Engineer: This site sets a mixed chemical problem. The target offers a helical surface where leucine, valine and alanine side chains lie among histidines, glutamines and arginines. A binder has to cover the greasy part without burying polar groups unpaired. The target is a DUF6415 family natural product biosynthesis protein from Streptomyces, and the binder is a 92-residue minibinder.

Target sequence: MDLAELEKLEEDLRGHIALLLPGARAAAGRLWSGGIEAHRMAARLDGIERQTRQGLGPGALSAHVQVQQLARDCQYLLARHTAEARR

Starting binder sequence: MSIEEIAEKILEAADVIADPKSTPEEKAKAVKEAAKYVRMFKEEAKKAPDEELAMKLLEIFKTIIKAFILFAPGLTEEKKQELAREFLKAVN

In silico complex, binder last:
Amino acid sequence: MDLAELEKLEEDLRGHIALLLPGARAAAGRLWSGGIEAHRMAARLDGIERQTRQGLGPGALSAHVQVQQLARDCQYLLARHTAEARR
Amino acid sequence: MSIEEIAEKILEAADVIADPKSTPEEKAKAVKEAAKYVRMFKEEAKKAPDEELAMKLLEIFKTIIKAFILFAPGLTEEKKQELAREFLKAVN
Repeated sequence: MDLAELEKLEEDLRGHIALLLPGARAAAGRLWSGGIEAHRMAARLDGIERQTRQGLGPGALSAHVQVQQLARDCQYLLARHTAEARR
Repeated sequence: MSIEEIAEKILEAADVIADPKSTPEEKAKAVKEAAKYVRMFKEEAKKAPDEELAMKLLEIFKTIIKAFILFAPGLTEEKKQELAREFLKAVN
């Protein structure tokens, strides 16, 4: 995958995450707030938001690994929306 | 088949593609299954009460499957590019 393709994928994934985050946070807010599941989900969403805000930073991870993580984060958010729709 | 059930099938296919224990043959099959369910999702999205949102979700599913193919463990770069082209042709 060339650099231009990687940058386009990054841009698309960040837009998709931004679209999905509010619904996932609303779903997290409907969980029992004292439970470990709610705490883990909130922490994951906080991490996704921080990573998305930072962009492809100068961190130790390669650009490929960072974009792959964005794809996993996007999948996670989609799964939360699907689970919520089934409720 | 409901749009939610179709969405779950797409995510299941993505899991197979991403799984390092899946063979290249299993990943190729999962890509074809993902394409099938993405096309079914598109047809259900046209009938959805909020069609605009459903079409946005369709694009997200396309992006996710493409990304998972391009990062799939255990595939050559040539095979990744072949499967990604195949998928996008089938769903666009």

What does the starting model look like?

Analyst: Two binder helices do most of the work. On helix 1, the binder's L11 lies against target L78 and A79, E8 forms a salt bridge with target R86, and D15 hydrogen-bonds to target Q75. On helix 3, I60 meets target H16, L20 and L78, while F71 sits among target M1, L9, H64, V67 and Q68. One caution covers everything that follows: the structures and the binding verdicts are all computed, and no measured affinity supports them.

Engineer: The first round makes one change, F to R at position 68, on binder helix 3. What happens?

Analyst: The R68 version is a better predicted binder, so it becomes the working design. F68 rested on target A71 and Q75; R68 hydrogen-bonds to Q75 instead. A likely reason is that a charged, polar side chain suits the glutamine better than a phenyl ring does. Nearby, L11 and I64 now touch Q75 too, and L57 reaches target H81, though I64 gives up A71.

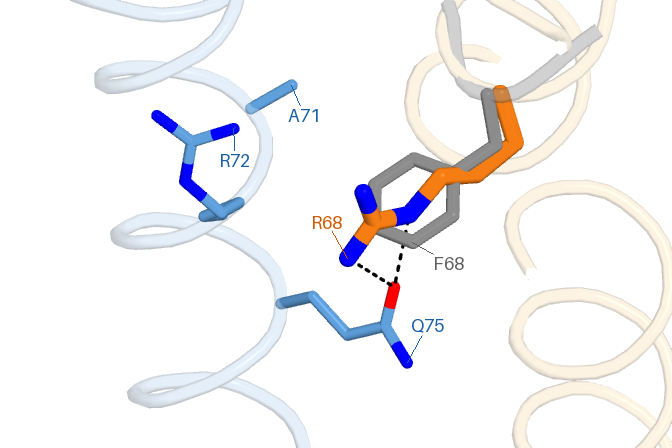
Close-up of F68R with target residues A71, R72 and Q75; the old side chain is gray, the new one orange and the target's residues blue. These views use one predicted model apiece and draw its polar contacts as dashes; the discussion ignores those that don't recur across predictions.

Engineer: With R68 in place, the next round changes F to L at position 71, near the end of helix 3. Does leucine serve there?

Analyst: Predicted affinity is lower, so F71 stays. The phenylalanine touches target M1, L6, L9, H64, V67 and Q68. Leucine keeps M1, H64, V67 and Q68 but loses L6 and L9. The binder's backbone at 71 does gain a hydrogen bond to Q68, which evidently isn't enough to compensate. The smaller, non-aromatic side chain probably fills this greasy pocket less well.

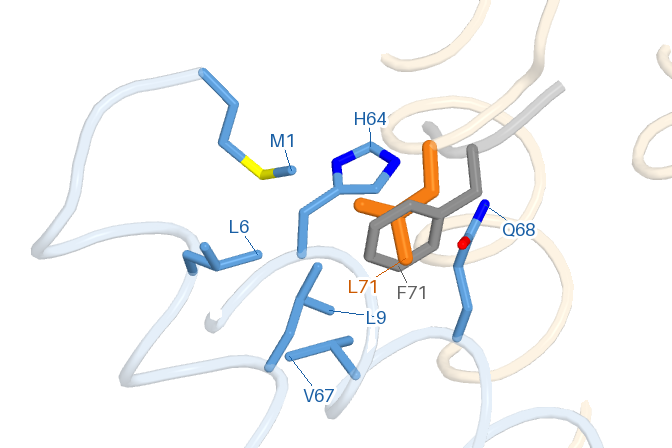
Close-up of F71L with target residues M1, L6, L9, H64, V67 and Q68.

Engineer: Now helix 1, close to the binder's start: E to Y at position 4.

Analyst: This change is predicted to leave binding about where it was, and the working design keeps E4. Both side chains lie against target A85 and R86. Tyrosine gives up the negative charge beside R86 but brings a larger surface, and those effects may roughly cancel. The neighbouring E8 no longer rests on R86, with no clear cost.

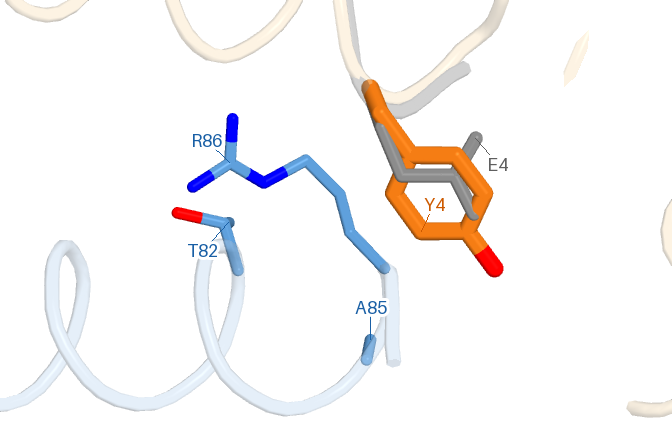
Close-up of E4Y with target residues T82, A85 and R86.

Engineer: Back to position 71, this time F to Y. That keeps the ring and adds a hydroxyl.

Analyst: Predicted affinity is essentially unchanged, so F71 remains. Y71 still meets target M1, H64, V67 and Q68, and it hydrogen-bonds to H64. Like leucine, it loses L6 and L9, and binder E77 also drops its hydrogen bond to the backbone of target M1. The retained ring and the new hydrogen bond plausibly offset those losses, which leucine could not do.

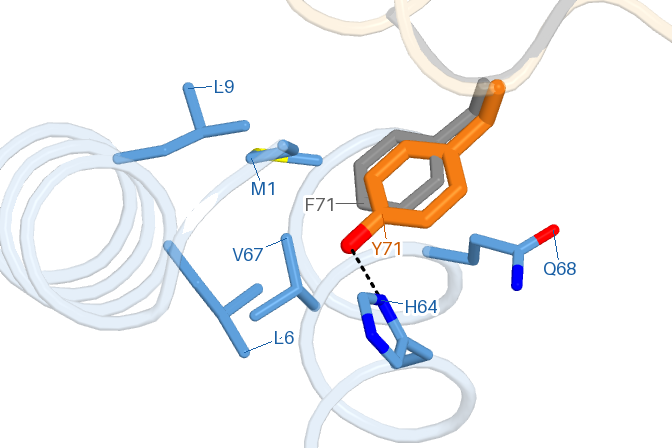
Close-up of F71Y with target residues M1, L6, L9, H64, V67 and Q68.

Engineer: The next change is A to N at position 7, on helix 1.

Analyst: It is neither a better nor a poorer predicted binder, and A7 is kept. The alanine only grazes target T82, whereas asparagine settles against it. Elsewhere, I64 picks up L78 and E4 loses A85. One more polar contact at this spot seems to be worth little.

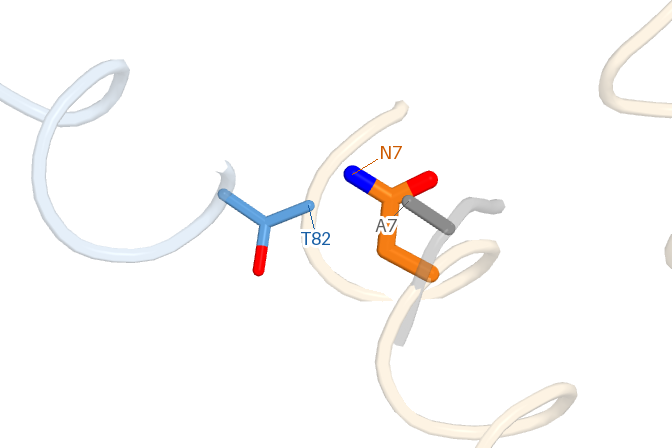
Close-up of A7N with target residue T82.

Engineer: Next is L to V at position 11, in the middle of helix 1. Both are hydrophobic, but valine is shorter.

Analyst: The change is predicted to destabilize the complex badly, so L11 stays. Leucine reaches target Q75, L78 and A79; valine holds only Q75. The likely reason is size, since the shorter side chain leaves the greasy L78 and A79 uncovered. E8 also loses its packing against R86, and L57 loses H81.

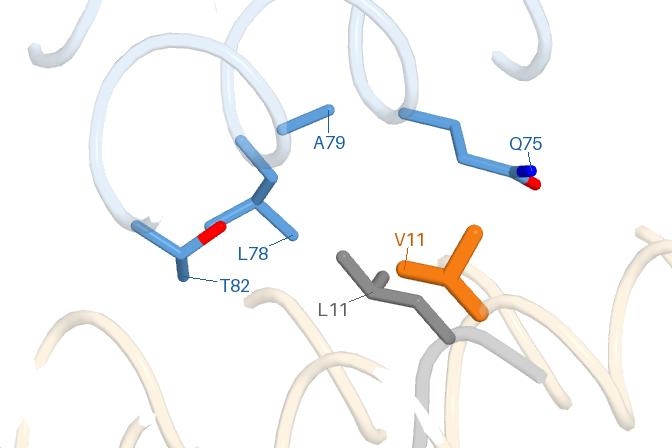
Close-up of L11V with target residues Q75, L78, A79 and T82.

Engineer: On to helix 4, with E to S at position 77.

Analyst: Predicted affinity holds steady, and the working design does not change. The E77 side chain hydrogen-bonds to the backbone of target M1, while S77 makes no lasting contact with the target. That hydrogen bond therefore appears to contribute little, perhaps because water can satisfy the same polar groups.

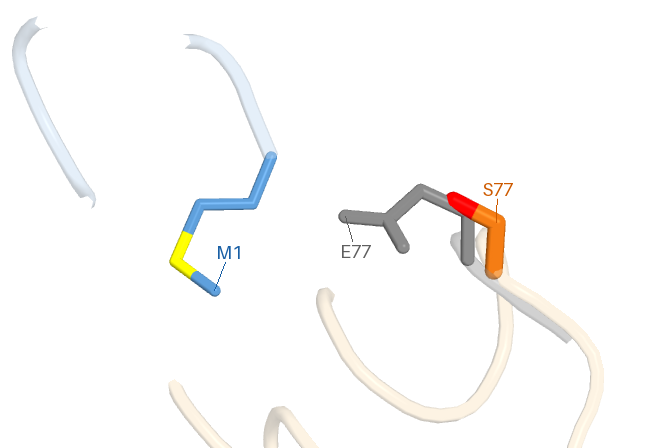
Close-up of E77S with target residue M1.

Engineer: This round returns to position 7 with A to V, a hydrophobic, branched side chain.

Analyst: V7 makes a far poorer predicted binder, and A7 is retained. Valine lies against target T82, just as asparagine did, so contact with T82 can't explain the drop. E8 loses its packing on R86 and L57 loses H81, but E8 suffered the same loss with Y4 at no clear cost. The contacts leave this result largely unexplained.

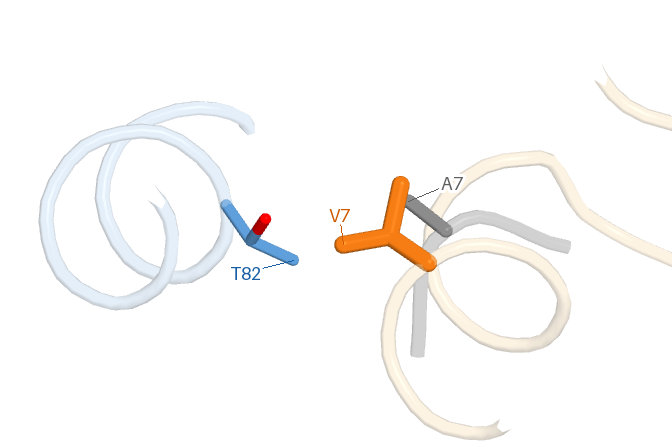
Close-up of A7V with target residue T82.

Engineer: Position 11 again, now L to N, which is polar.

Analyst: Predicted affinity falls, so the leucine stays. N11 keeps target Q75 but, like valine, loses L78 and A79. The salt bridge to R86 passes from E8 to E4, so that charge pairing survives. The loss of greasy cover over L78 and A79 is again the likeliest cause, though the contacts don't say why asparagine is penalized less than valine.

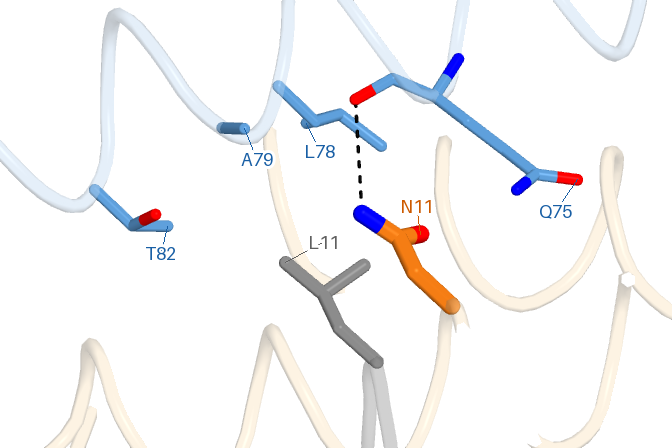
Close-up of L11N with target residues Q75, L78, A79 and T82.

Engineer: Another helix 4 change follows, Q to R at position 81.

Analyst: No real shift is predicted, and Q81 is kept. The glutamine just brushes target M1 and E5, while arginine forms a salt bridge with E5. The charges are well matched, but a salt bridge exposed to water often gains little overall, which may be the case here.

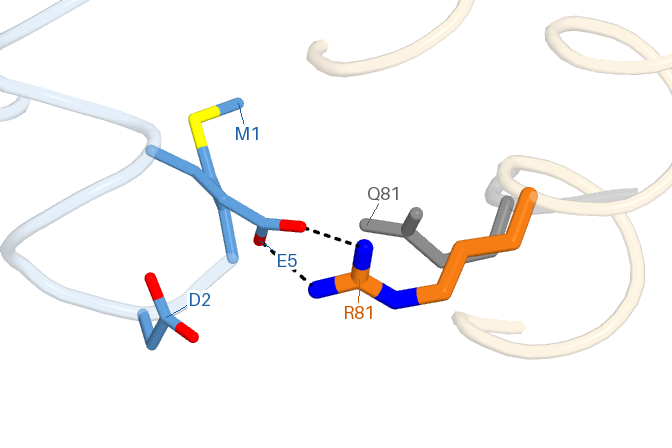
Close-up of Q81R with target residues M1, D2 and E5.

Engineer: What about E to L at position 59, on helix 3?

Analyst: This one also comes out level in the predictions, so E59 stays. Glutamate scarcely meets target H16, and leucine lies more fully against it. Swapping a charge for a greasy side chain beside a histidine adds contact, but probably not a strongly favorable one.

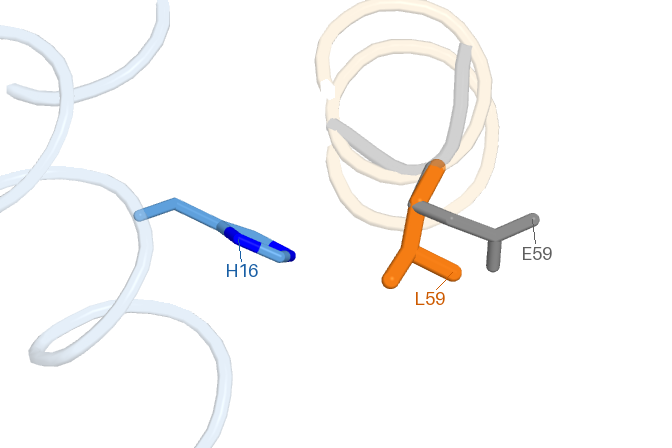
Close-up of E59L with target residue H16.

Engineer: Then A to V at position 14, also on helix 1.

Analyst: Predicted binding is about the same, and the working design keeps A14. Both side chains make only slight contact with target Q75. Around them, L11 loses Q75, E77 loses its hydrogen bond to M1, and R68 ends up near target R72, which carries the same charge. None of this registers as a clear penalty, and the contacts don't show why.

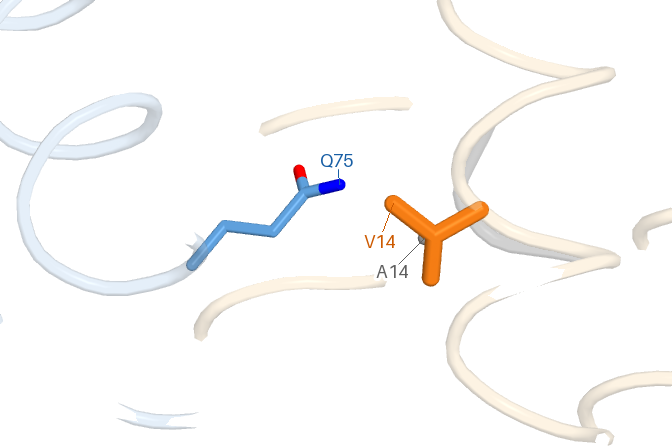
Close-up of A14V with target residue Q75.

Engineer: Position 77 once more, with E to P. Proline can disrupt a helix.

Analyst: The complex is predicted to be neither stabilized nor destabilized, so E77 remains. As with serine, the hydrogen bond to the backbone of target M1 disappears and nothing steady replaces it. Position 77 lies near the start of helix 4, where proline is usually tolerated, which may be why the change does no harm.

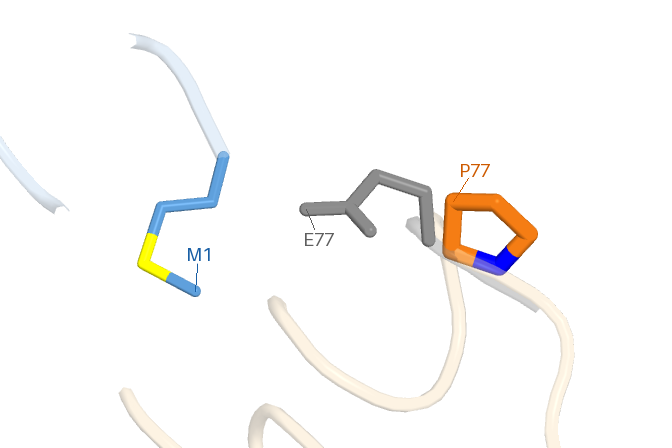
Close-up of E77P with target residue M1.

Engineer: The next round puts a long, positively charged side chain at position 11: L to K.

Analyst: Predicted affinity is much lower, and L11 holds its place. K11 hardly meets Q75 and loses target L78 and A79 altogether. A charged side chain is a poor substitute for leucine against those greasy residues. E8 also loses its salt bridge with R86, which may add to the damage.

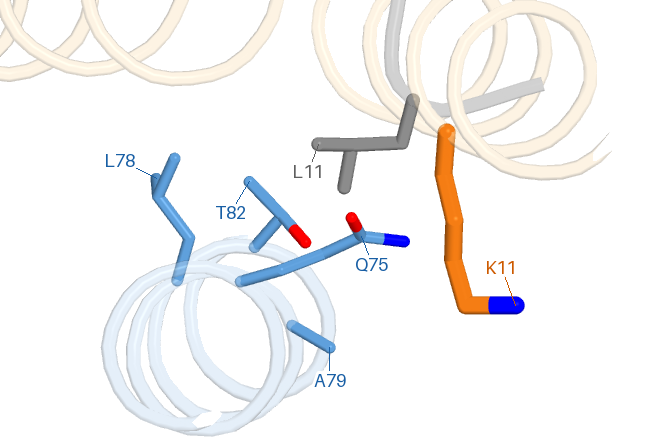
Close-up of L11K with target residues Q75, L78, A79 and T82.

Engineer: Now I to F at position 60, on helix 3. It stays hydrophobic but gets bigger.

Analyst: It is a much poorer predicted binder, so I60 stays. Isoleucine touches target H16, L20 and L78; phenylalanine keeps all three and adds L19, while K56 loses its own contact with L19. More contact comes with a worse prediction, so the ring may simply be too bulky for the space.

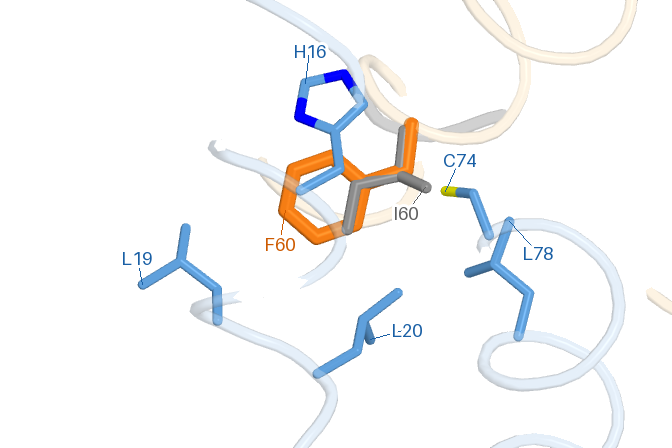
Close-up of I60F with target residues H16, L19, L20, C74 and L78.

Engineer: The neighbouring position is next, with F to H at 61.

Analyst: The H61 version is a better predicted binder and becomes the new working design, carrying R68 and H61 together. Both F61 and H61 lie against target L78, so that contact doesn't distinguish them. Elsewhere, E4 reaches T82, E5 forms a salt bridge with R86, and I64 meets L78. Histidine's smaller, more polar ring may suit this mixed surface better, but the contacts don't settle how it brings about the distant gains.

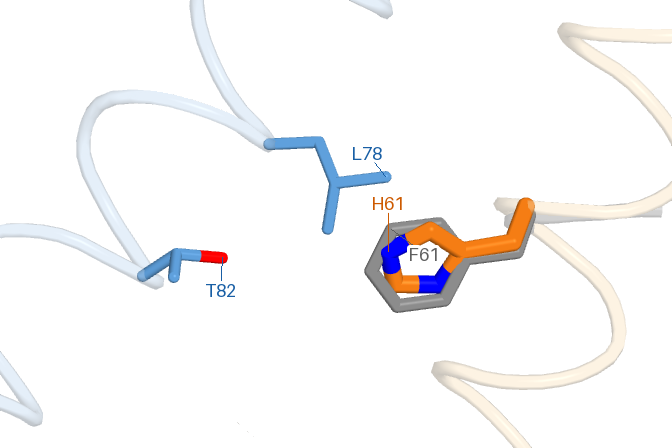
Close-up of F61H with target residues L78 and T82.

Engineer: With H61 present, A to V at position 7 comes up again. Does the new background alter the answer?

Analyst: V7 is still a poorer predicted binder, though the drop is less severe than before, and A7 stays. Valine again lies against target T82. This time E4 loses A85, E5 loses its salt bridge with R86, and E8 loses its packing on R86. Weaker contact around R86 could contribute, but why valine would cause it remains unclear.

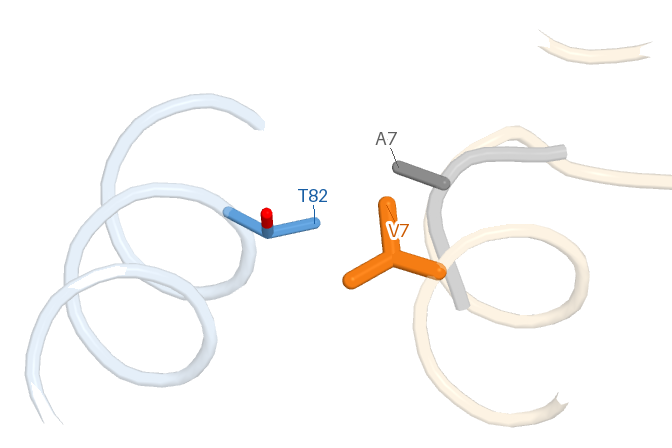
Close-up of A7V with target residue T82.

Engineer: And E to A at position 4, also on the newer background?

Analyst: Predicted affinity is about the same, so E4 is kept. The glutamate touches target T82, A85 and R86, whereas alanine retains only R86. Those contacts seem to be worth little, perhaps because E5 and E8 can still supply negative charge near R86.

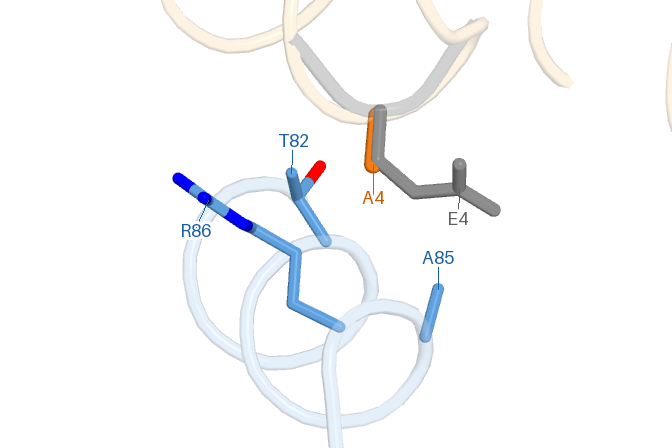
Close-up of E4A with target residues T82, A85 and R86.

Engineer: Which design stands at the end?

Analyst: The overall best is the starting binder with two changes, F68R and F61H. It is predicted to bind far better than the start, and its modelled interface is confident.

Final binder sequence: MSIEEIAEKILEAADVIADPKSTPEEKAKAVKEAAKYVRMFKEEAKKAPDEELAMKLLEIHKTIIKARILFAPGLTEEKKQELAREFLKAVN

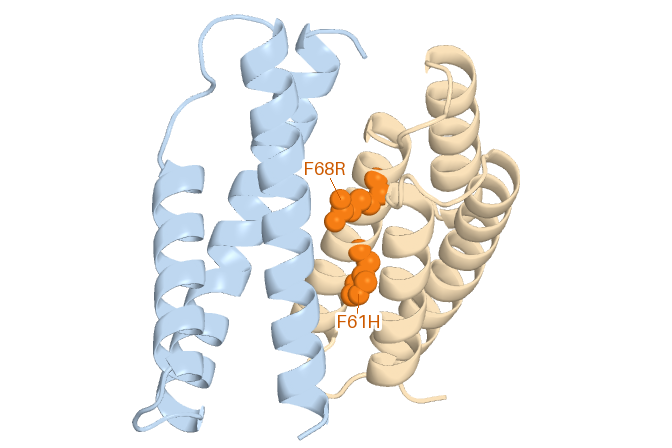
The whole final complex, with the target pale blue, the binder pale orange and the side chains that differ from the start shown as orange spheres.

Engineer: So what does this target want from a binder?

Analyst: The predictions favor a greasy core with polar partners placed around it. Position 11 needs leucine to cover target L78 and A79; valine, asparagine and lysine all lose that cover and all score as poorer predicted binders. Position 60 favors isoleucine, and the bulkier phenylalanine is best avoided. Position 71 wants an aromatic ring among M1, H64, V67 and Q68: phenylalanine and tyrosine are predicted to be about equal, and leucine is poorer.

Engineer: And the polar side?

Analyst: At 68, arginine is favored over phenylalanine, probably because it can hydrogen-bond to Q75. At 61, histidine is favored over phenylalanine, for less certain reasons and only as tested alongside R68. Acidic side chains at 5 and 8 pair with target R86 in the final model, and D15 and T63 hydrogen-bond to Q75 and H16, but none of these four was changed, so their value is untested. At position 7, avoid valine; alanine and asparagine are both acceptable. Positions 4, 14, 59, 77 and 81 tolerated every change tried, so they look like places to adjust other properties rather than to seek affinity. The broader lesson is that an added contact is no guarantee of a better prediction: F60, V7 and R81 all gained one without any predicted benefit.